Mutating a minibinder against GpsB

The target was the cell division regulator GpsB from Bacillota, possibly a single domain of it.

Target sequence: MKLQLTSKDILNKEFSKDVKGYSANEVDSFLDKVLHDYRMIDGVVKGLESQLIELKKQNQTLRLEISKKDAELSGNHNQFLANPDIVHLDNLDLLKKISKYEKKLYQMGVDPSKIK

Starting binder sequence: SSDEIEEIERQLEEFREMLAEIVMAAFKQFKRIFRELPSDDDDDDEDEEMIPRLRRIIQMFEEDIEENMEEM

A model of the two together, with the target as the first chain:
């Protein structure tokens, strides 16, 4: 896995400014690198998620076999918890959405190391 | 097999943290860029492509973050 940027590189990136603002070419080049690194890491995460799903299926199969033997011995039953809801968020202004997800990421224990 | 699950969960947490760090750093820069861009319209030959691209990337990050949080 070859990443082009670190989080420090992203936070510290400075763009050349014209009288009209940032150089579009520099911003686009920066976005290409951020996207590349994001997709590389996201690919690793998704691969690990697939492995985890497979291992959990195997574990669940083994647990069902154990429960079958326990039922043969004593007649037991278990409850399970199932409450996965997908909450659909309203379409909001992009800046509002960014702030919302920054708060969520911070609550997950992610700290942006350097913020100007 | 329980040890394998714990190892993968540890790696997954590590890579999710890396991903979240990159997304947070990127959002911070995107906010800075948005605040310094002309507000949408006037002189937008090359800005016309940059601003929509920024919006699509932000939406992509938002969807992936929401999906990962819901999947847990």
């Amino acid at each position: 896995m070859k990443l082009q940027l670190t989080s420090k590189d992203i936070l510290n990136k400075e763009f050349s400014k014209d009288v009209k603002g940032y150089s579009a070419n520099e911003v686009d080049s920066f976005l290409d690198k951020v996207l590349h690194d994001y997709r590389m890491i996201d690919g690793v995460v998704k691969g690990l998620e697939s492995q985890l799903i497979e291992l959990k299926k195997q574990n669940q199969t083994l647990r069902l076999e154990i429960s079958k033997k326990d039922a043969e011995l004593s007649g037991n039953h278990n409850q399970f918890l199932a409450n996965p809801d997908i909450v659909h968020l309203d379409n909001l202004d992009l800046l509002k959405k960014i702030s919302k997800y920054e708060k969520k990421l911070y609550q997950m224990g992610v700290d942006p190391s350097k913020i100007k | 097999s329980s040890d394998e699950i714990e190892e993968i969960e540890r790696q997954l947490e590590e890579f999710r943290e890396m991903l979240a760090e990159i997304v947070m750093a990127a959002f911070k820069q995107f906010k800075r860029i948005f605040r310094e861009l002309p507000s949408d319209d006037d002189d937008d030959d090359e800005d016309e492509e940059m601003i929509p691209r920024l919006r699509r990337i932000i939406q992509m990050f938002e969807e992936d973050i929401e999906e990962n949080m819901e999947e847990m």

All structures and changes in binding described here were computed predictions, and none was measured in a laboratory.

The first variant carried the binder mutations A20V and K28Q and was predicted to leave the stability of the complex about the same. Both sites lay in the binder's first helix. A20 had made no consistent contact, whereas the larger valine reached target Y101. Glutamine at position 28 rested against target L11, as lysine had. The starting sequence remained the working design.

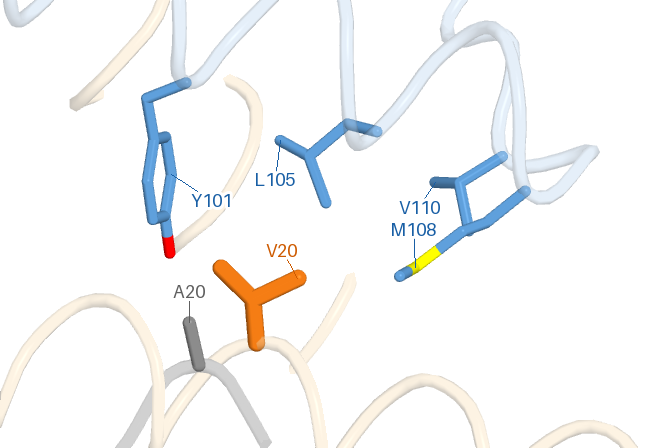
A20V is shown near target Y101, L105, M108 and V110, with the old side chain gray, the new one orange and the target residues blue. Dashes in these pictures mark polar contacts in a single prediction; the text counts only contacts that most of the models share.

F30V with M50K was predicted to destabilize the complex severely and was dropped. Binder F30, in the first helix, had covered target L31, while M50, in the second, had lain against target A24 and V27. The variant could not be placed reliably on the target. Shrinking one hydrophobic side chain and charging the other probably spoiled this nonpolar patch, though their effects could not be separated.

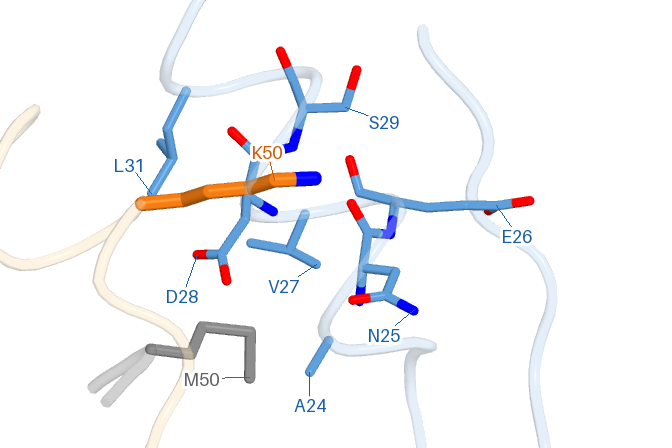
M50K is overlaid on the earlier pose, near target A24, V27, D28 and L31.

R32K, in the first helix, made no appreciable difference to predicted stability and was not kept. The arginine had formed a salt bridge with target E14 and a hydrogen bond with target Y22, and lysine only grazed them. These polar interactions apparently contributed little, as often happens where water competes for the same groups.

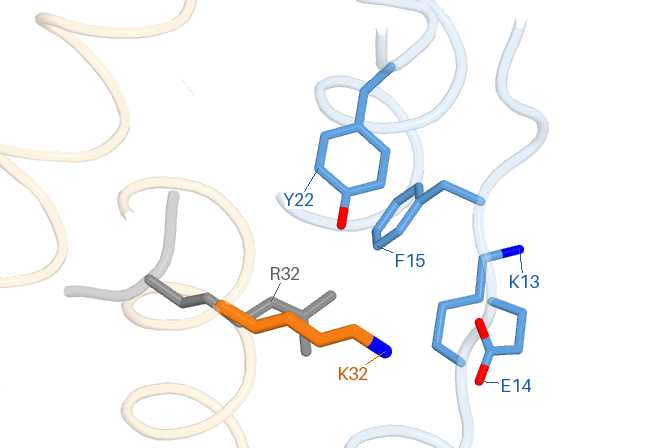
R32K is shown with target K13, E14, F15 and Y22.

The pair E36W and E62V was predicted neither to stabilize nor to destabilize the complex. In the first helix, tryptophan replaced a salt bridge to target K17 and a hydrogen bond to target Y22 with simple packing against both. Position 62, in the second helix, had no lasting contact before or after, and binder M50 gained contact with target D28. The new packing may have offset the polar losses. The working design was unchanged.

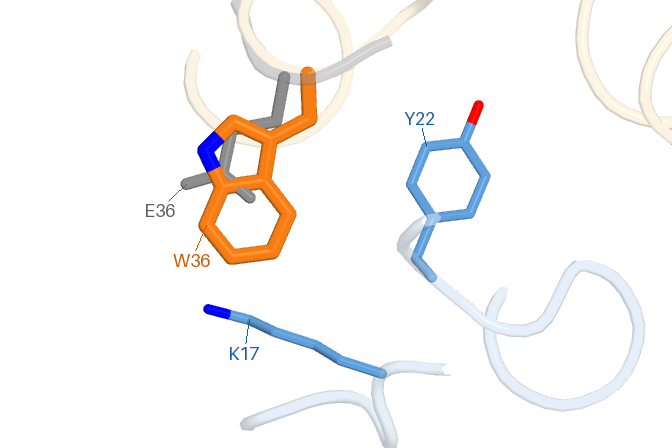
E36W is shown beside target K17 and Y22.

With A20K, predicted stability stayed level, and the mutation was set aside. Neither alanine nor lysine engaged the target consistently. Binder D64 no longer sat close to the similarly charged target D42, but relieving that possible repulsion brought no evident benefit.

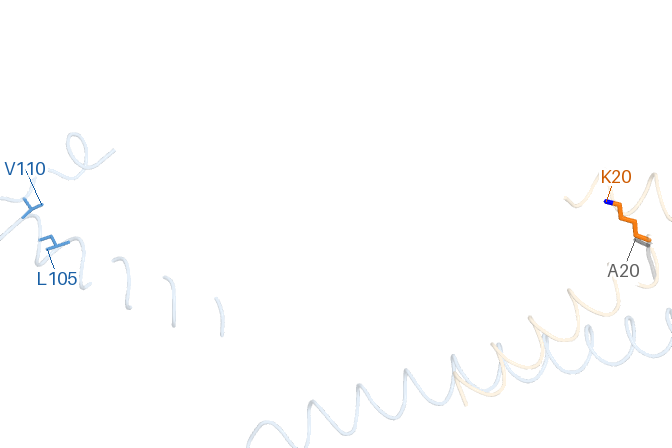
A20K is shown near target L105 and V110.

S1K was predicted to destabilize the complex and was rejected. The serine, in the loop at the binder's amino terminus, had no regular partner on the target, and the variant's placement was uncertain. The contacts did not explain this result.

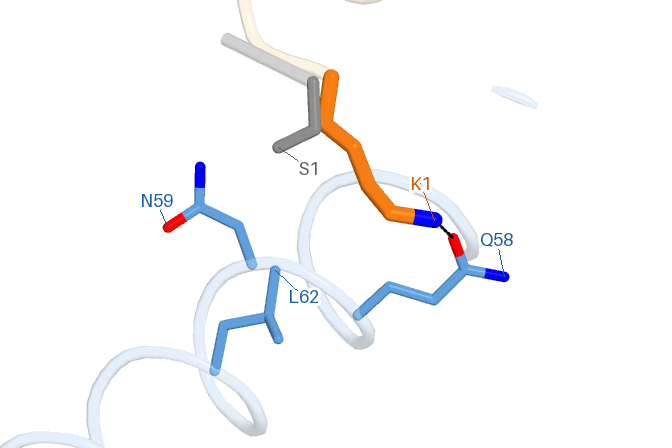
S1K is shown near target Q58, N59 and L62.

Combining F27I with R32K left the predicted complex about as stable as before. Position 27, in the first helix, made no persistent contact with either side chain, and K32 lost the arginine's bonds to target E14 and Y22. The binder shifted, bringing its F30 against target F30 and V34 and its M50 against target D28. Meanwhile binder R53 lost its hydrogen bond to the backbone of target D28, and binder M60 left target L35 and Y38. Gains and losses may have balanced, and neither mutation was retained.

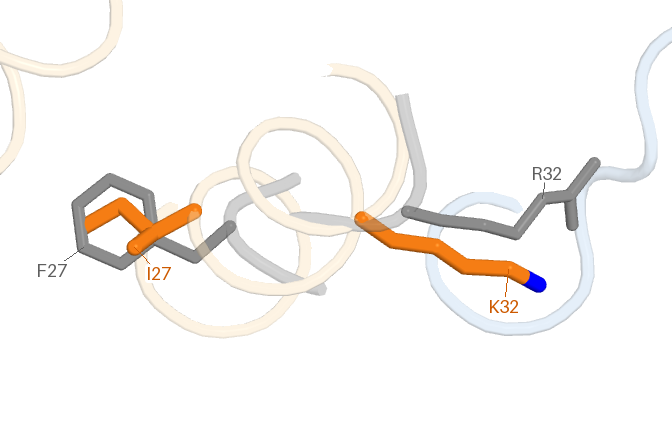
R32K and F27I are shown with the old binder overlaid on the new pose and no target residue near enough to draw.

Q29E together with E46D was predicted to destabilize the complex, so both were discarded. In the first helix, Q29 had hydrogen bonded to the backbone of target I10 and L11 and nestled against those residues and target F30. E46, in the second helix, had only brushed target A24. No dependable arrangement emerged for the variant. Charged glutamate cannot donate hydrogen bonds as glutamine does, which made Q29E the likelier cause, although it was not tested alone.

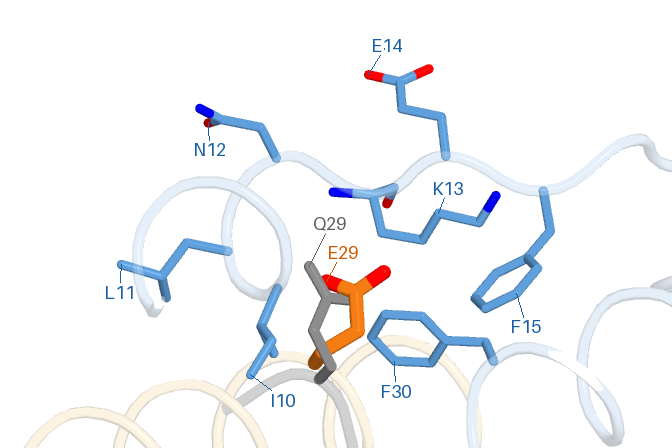
Q29E is shown among target I10, L11, K13, F15 and F30.

On its own, F27I was neutral for predicted stability and was not adopted. The position again lacked a consistent target partner. Binder F30 picked up target F30 and V34, while binder M60 lost target L35. The aromatic ring at position 27 therefore seemed dispensable.

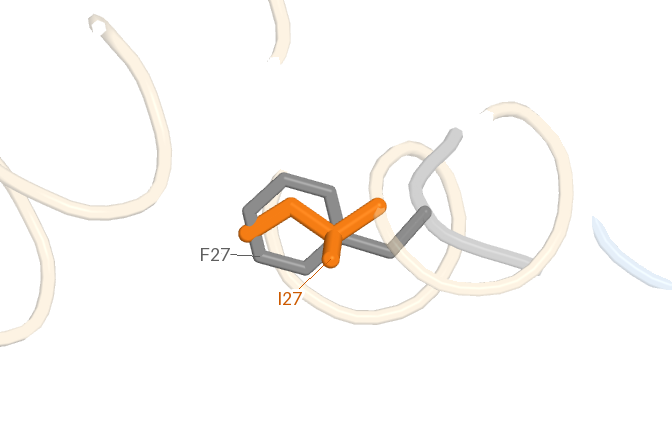
F27I is shown with the old binder superimposed on the new pose and no target residue within drawing range.

K28R produced no clear change in predicted stability, and the working design kept its lysine. Although the binder moved, arginine still leaned on target L11. Lysine, glutamine and arginine had all made this contact, suggesting that it relied on their shared hydrocarbon stem more than on the polar tip.

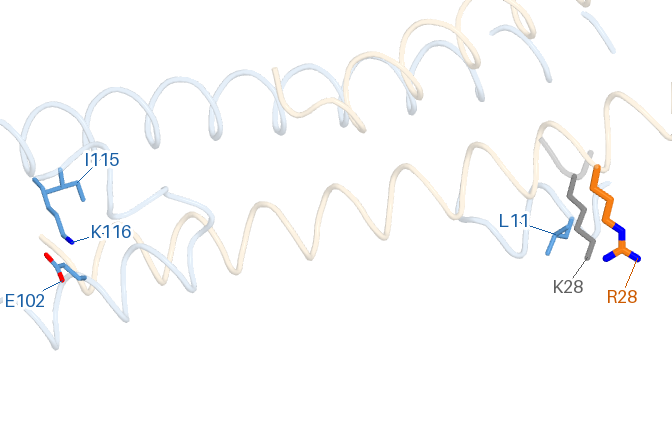
K28R is shown with target L11, E102, I115 and K116.

A variant bearing I5V and M60S was predicted to destabilize the complex and went no further. I5, early in the first helix, had contacted target L55 and N59, and M60, in the second, had contacted target L35 and Y38. The variant's position on the target was unresolved. Both mutations removed nonpolar surface, and both introduced residues less inclined to form helices, so either could have been responsible.

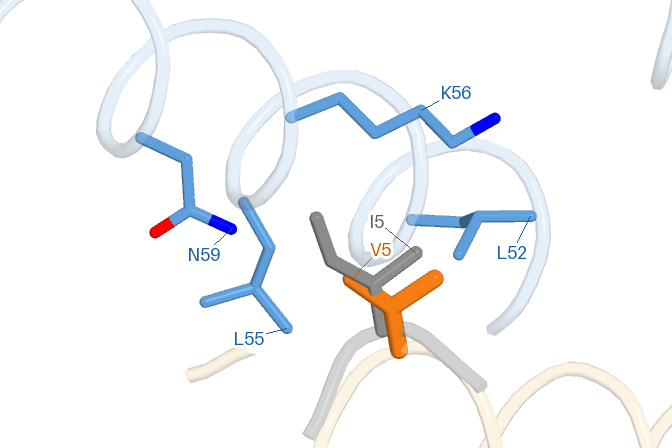
I5V is shown beside target L52, L55, K56 and N59.

A26S was predicted to stabilize the complex, and this variant became the working design. Like the alanine, the serine in the first helix made only glancing contact with target I10 and V34. The differences appeared nearby. Binder Q29 gained contact with target F15 but lost its packing against target I10 and its hydrogen bond to the backbone of target L11. Binder R32 bonded to that backbone instead and gave up its salt bridge to target E14. The added hydroxyl may have nudged its neighbors, but its own contacts did not account for the gain.

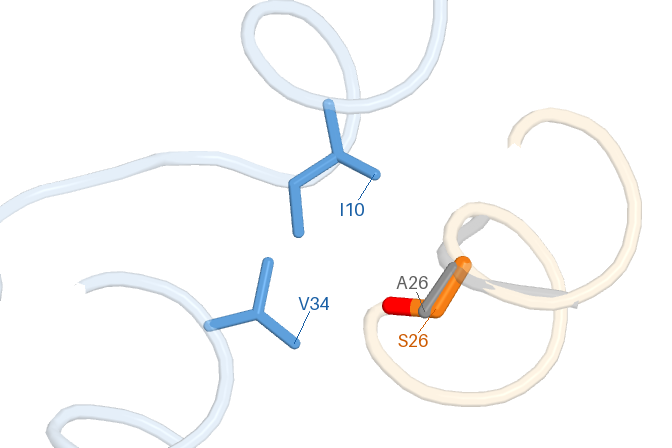
A26S is shown with target I10 and V34.

Added to this background, I33F was predicted to destabilize the complex and was not kept. I33, in the first helix, had sat against target F15 and Y22. Phenylalanine preserved these contacts and reached target V27, but the binder shifted. Its Q29 moved from target F15 and F30 toward target I10 and L11, and its R32 lost the bond to the backbone of target L11. The rigid ring may have been too bulky to fit without disturbing its surroundings.

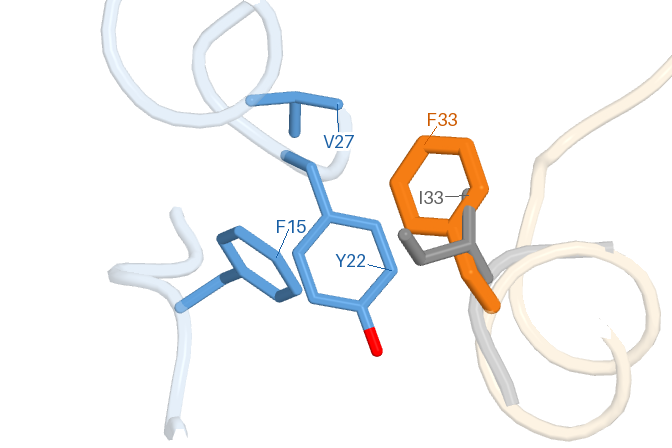
I33F is shown with target F15, Y22 and V27, with the old binder overlaid on the new pose.

For R53Y with M60W, both in the second helix, the prediction was a strongly destabilized complex, and the pair was rejected. R53 had formed salt bridges with target D28 and D32, hydrogen bonded to the backbone of D28 and lain along target L31. M60 had rested on target Y38. The variant had no trustworthy placement. Tyrosine lacks the positive charge that suited the acidic patch, and tryptophan may have crowded its site, but neither effect was isolated.

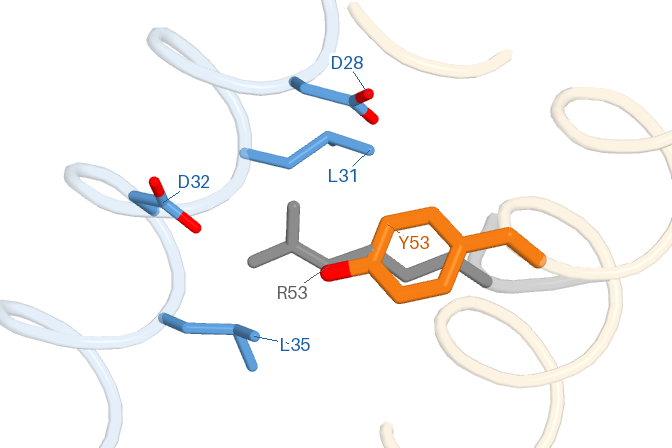
R53Y is overlaid on the earlier pose, beside target D28, L31, D32 and L35.

I33T was predicted to destabilize the complex markedly, so isoleucine stayed. Threonine held on to target Y22 but lost target F15. In the shifted pose, binder E36 and L37 made new interactions with target Y22, while binder Q29 left target F30 and binder R53 lost its bond to the backbone of target D28. Taken with I33F, this suggested that the site preferred a medium-sized aliphatic residue, and tolerated a small polar one even less than a large aromatic one.

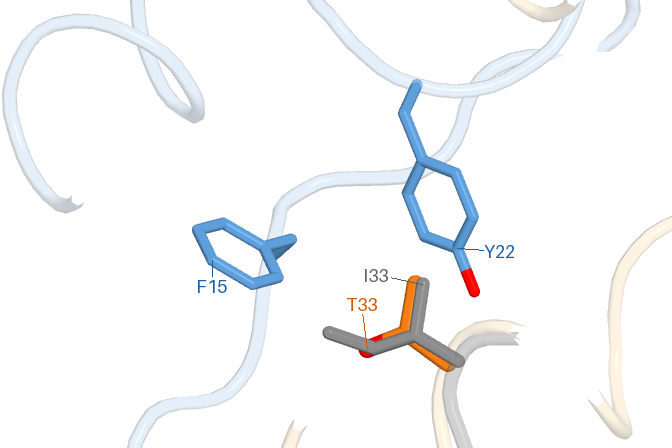
I33T is shown with target F15 and Y22, with the old binder superimposed on the new pose.

Together, E36N and I57M were predicted to stabilize the complex, and both joined A26S in the working design. Asparagine exchanged the salt bridge to target K17 for a hydrogen bond, stayed against target Y22 and formed a hydrogen bond between its own backbone and that of Y22. In the second helix, the longer, more flexible methionine kept the contacts with target L31 and L35 and added target V34. As the binder resettled, its I33 met target V27, its P38 met target K20 and its M50 met target D28, while its E71 moved away from the likewise acidic target E49. Either mutation, or both, could have produced the improvement.

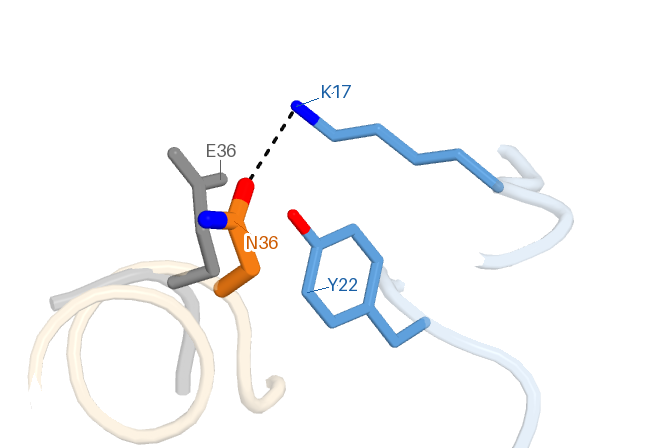
E36N is shown beside target K17 and Y22.

The first-helix mutations E4P and I22F were predicted to stabilize the complex further and were carried forward. Position 4 only skimmed target L55, whether as glutamate or proline. I22 had contacted target I10, whereas phenylalanine spread across target I10, V34, D37, Y38 and I41. Binder I33 also gained target F30 and binder F61 gained target V34, although binder F15 lost target I41. Fuller occupation of a largely hydrophobic hollow was the most plausible explanation, but proline, which is often tolerated at the start of a helix, could have contributed.

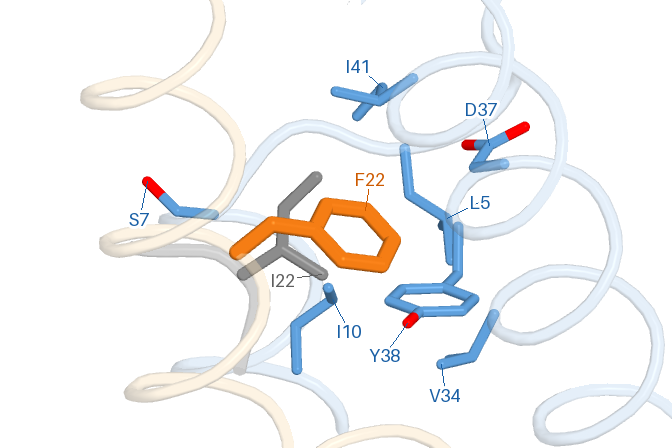
I22F is shown among target I10, V34, D37, Y38 and I41.

M60E left predicted stability essentially unchanged and was not taken up. Methionine had contacted target L35 and Y38. Glutamate lost L35 but stayed against Y38, hydrogen bonded to it through the binder backbone and formed a salt bridge with target R39. The polar gains appeared to compensate for the lost hydrophobic contact without exceeding it.

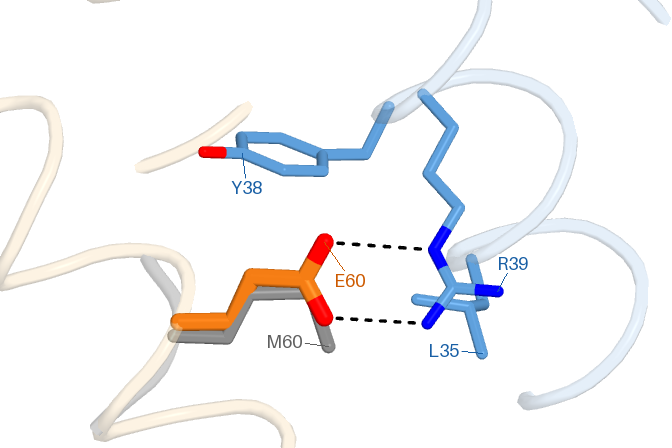
M60E is shown with target L35, Y38 and R39.

The best design overall carried E4P, I22F, A26S, E36N and I57M, and was predicted to form a much more stable complex than the starting binder.

Final binder sequence: SSDPIEEIERQLEEFREMLAEFVMASFKQFKRIFRNLPSDDDDDDEDEEMIPRLRRMIQMFEEDIEENMEEM

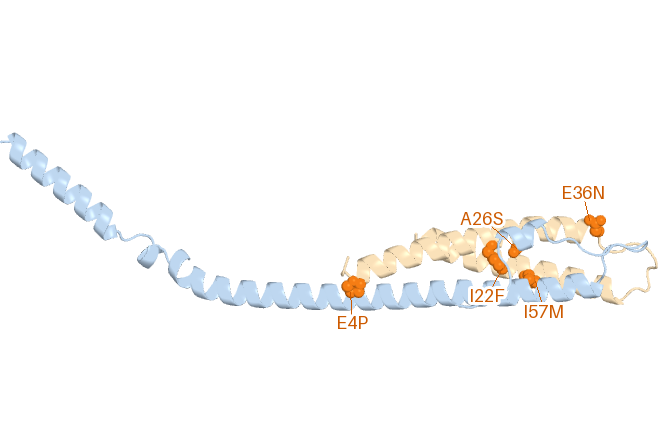
The whole final complex is shown with the target pale blue, the binder pale orange and the side chains that differ from the start as orange spheres.

The predictions favored a long hydrophobic face matched to the target's helices. Binder I5, I8, L12, F15, M18 and L19 covered the target from I41 to N59. Binder F30, M50, L54, M57 and F61 covered the stretch from target V27 to Y38. Phenylalanine at binder position 22 and methionine at 57 extended the packing around target V34, though each arrived with a second mutation. Binder position 33, against target F15 and Y22, did best with isoleucine, and serine at 26 was the only improvement traced to a single mutation.

The favored design also placed polar groups where the target had partners for them. Binder Q29 bonded to the backbone of target I10 and K13, binder N36 engaged target K17 and Y22, and binder R53 paired with target D28 and D32. Binder positions 20, 27, 28, 32 and 62 accepted the mutations tried without benefit, and position 60 accepted methionine or glutamate.

The predictions argued directly against an aromatic or small polar residue at binder position 33 and, for unclear reasons, against lysine at position 1. With less certainty, because the mutations came in pairs, they also argued against shrinking the hydrophobic residues at 5, 30 and 60, putting a charge at 29 or 50, placing a bulky ring at 60, and removing the positive charge at 53.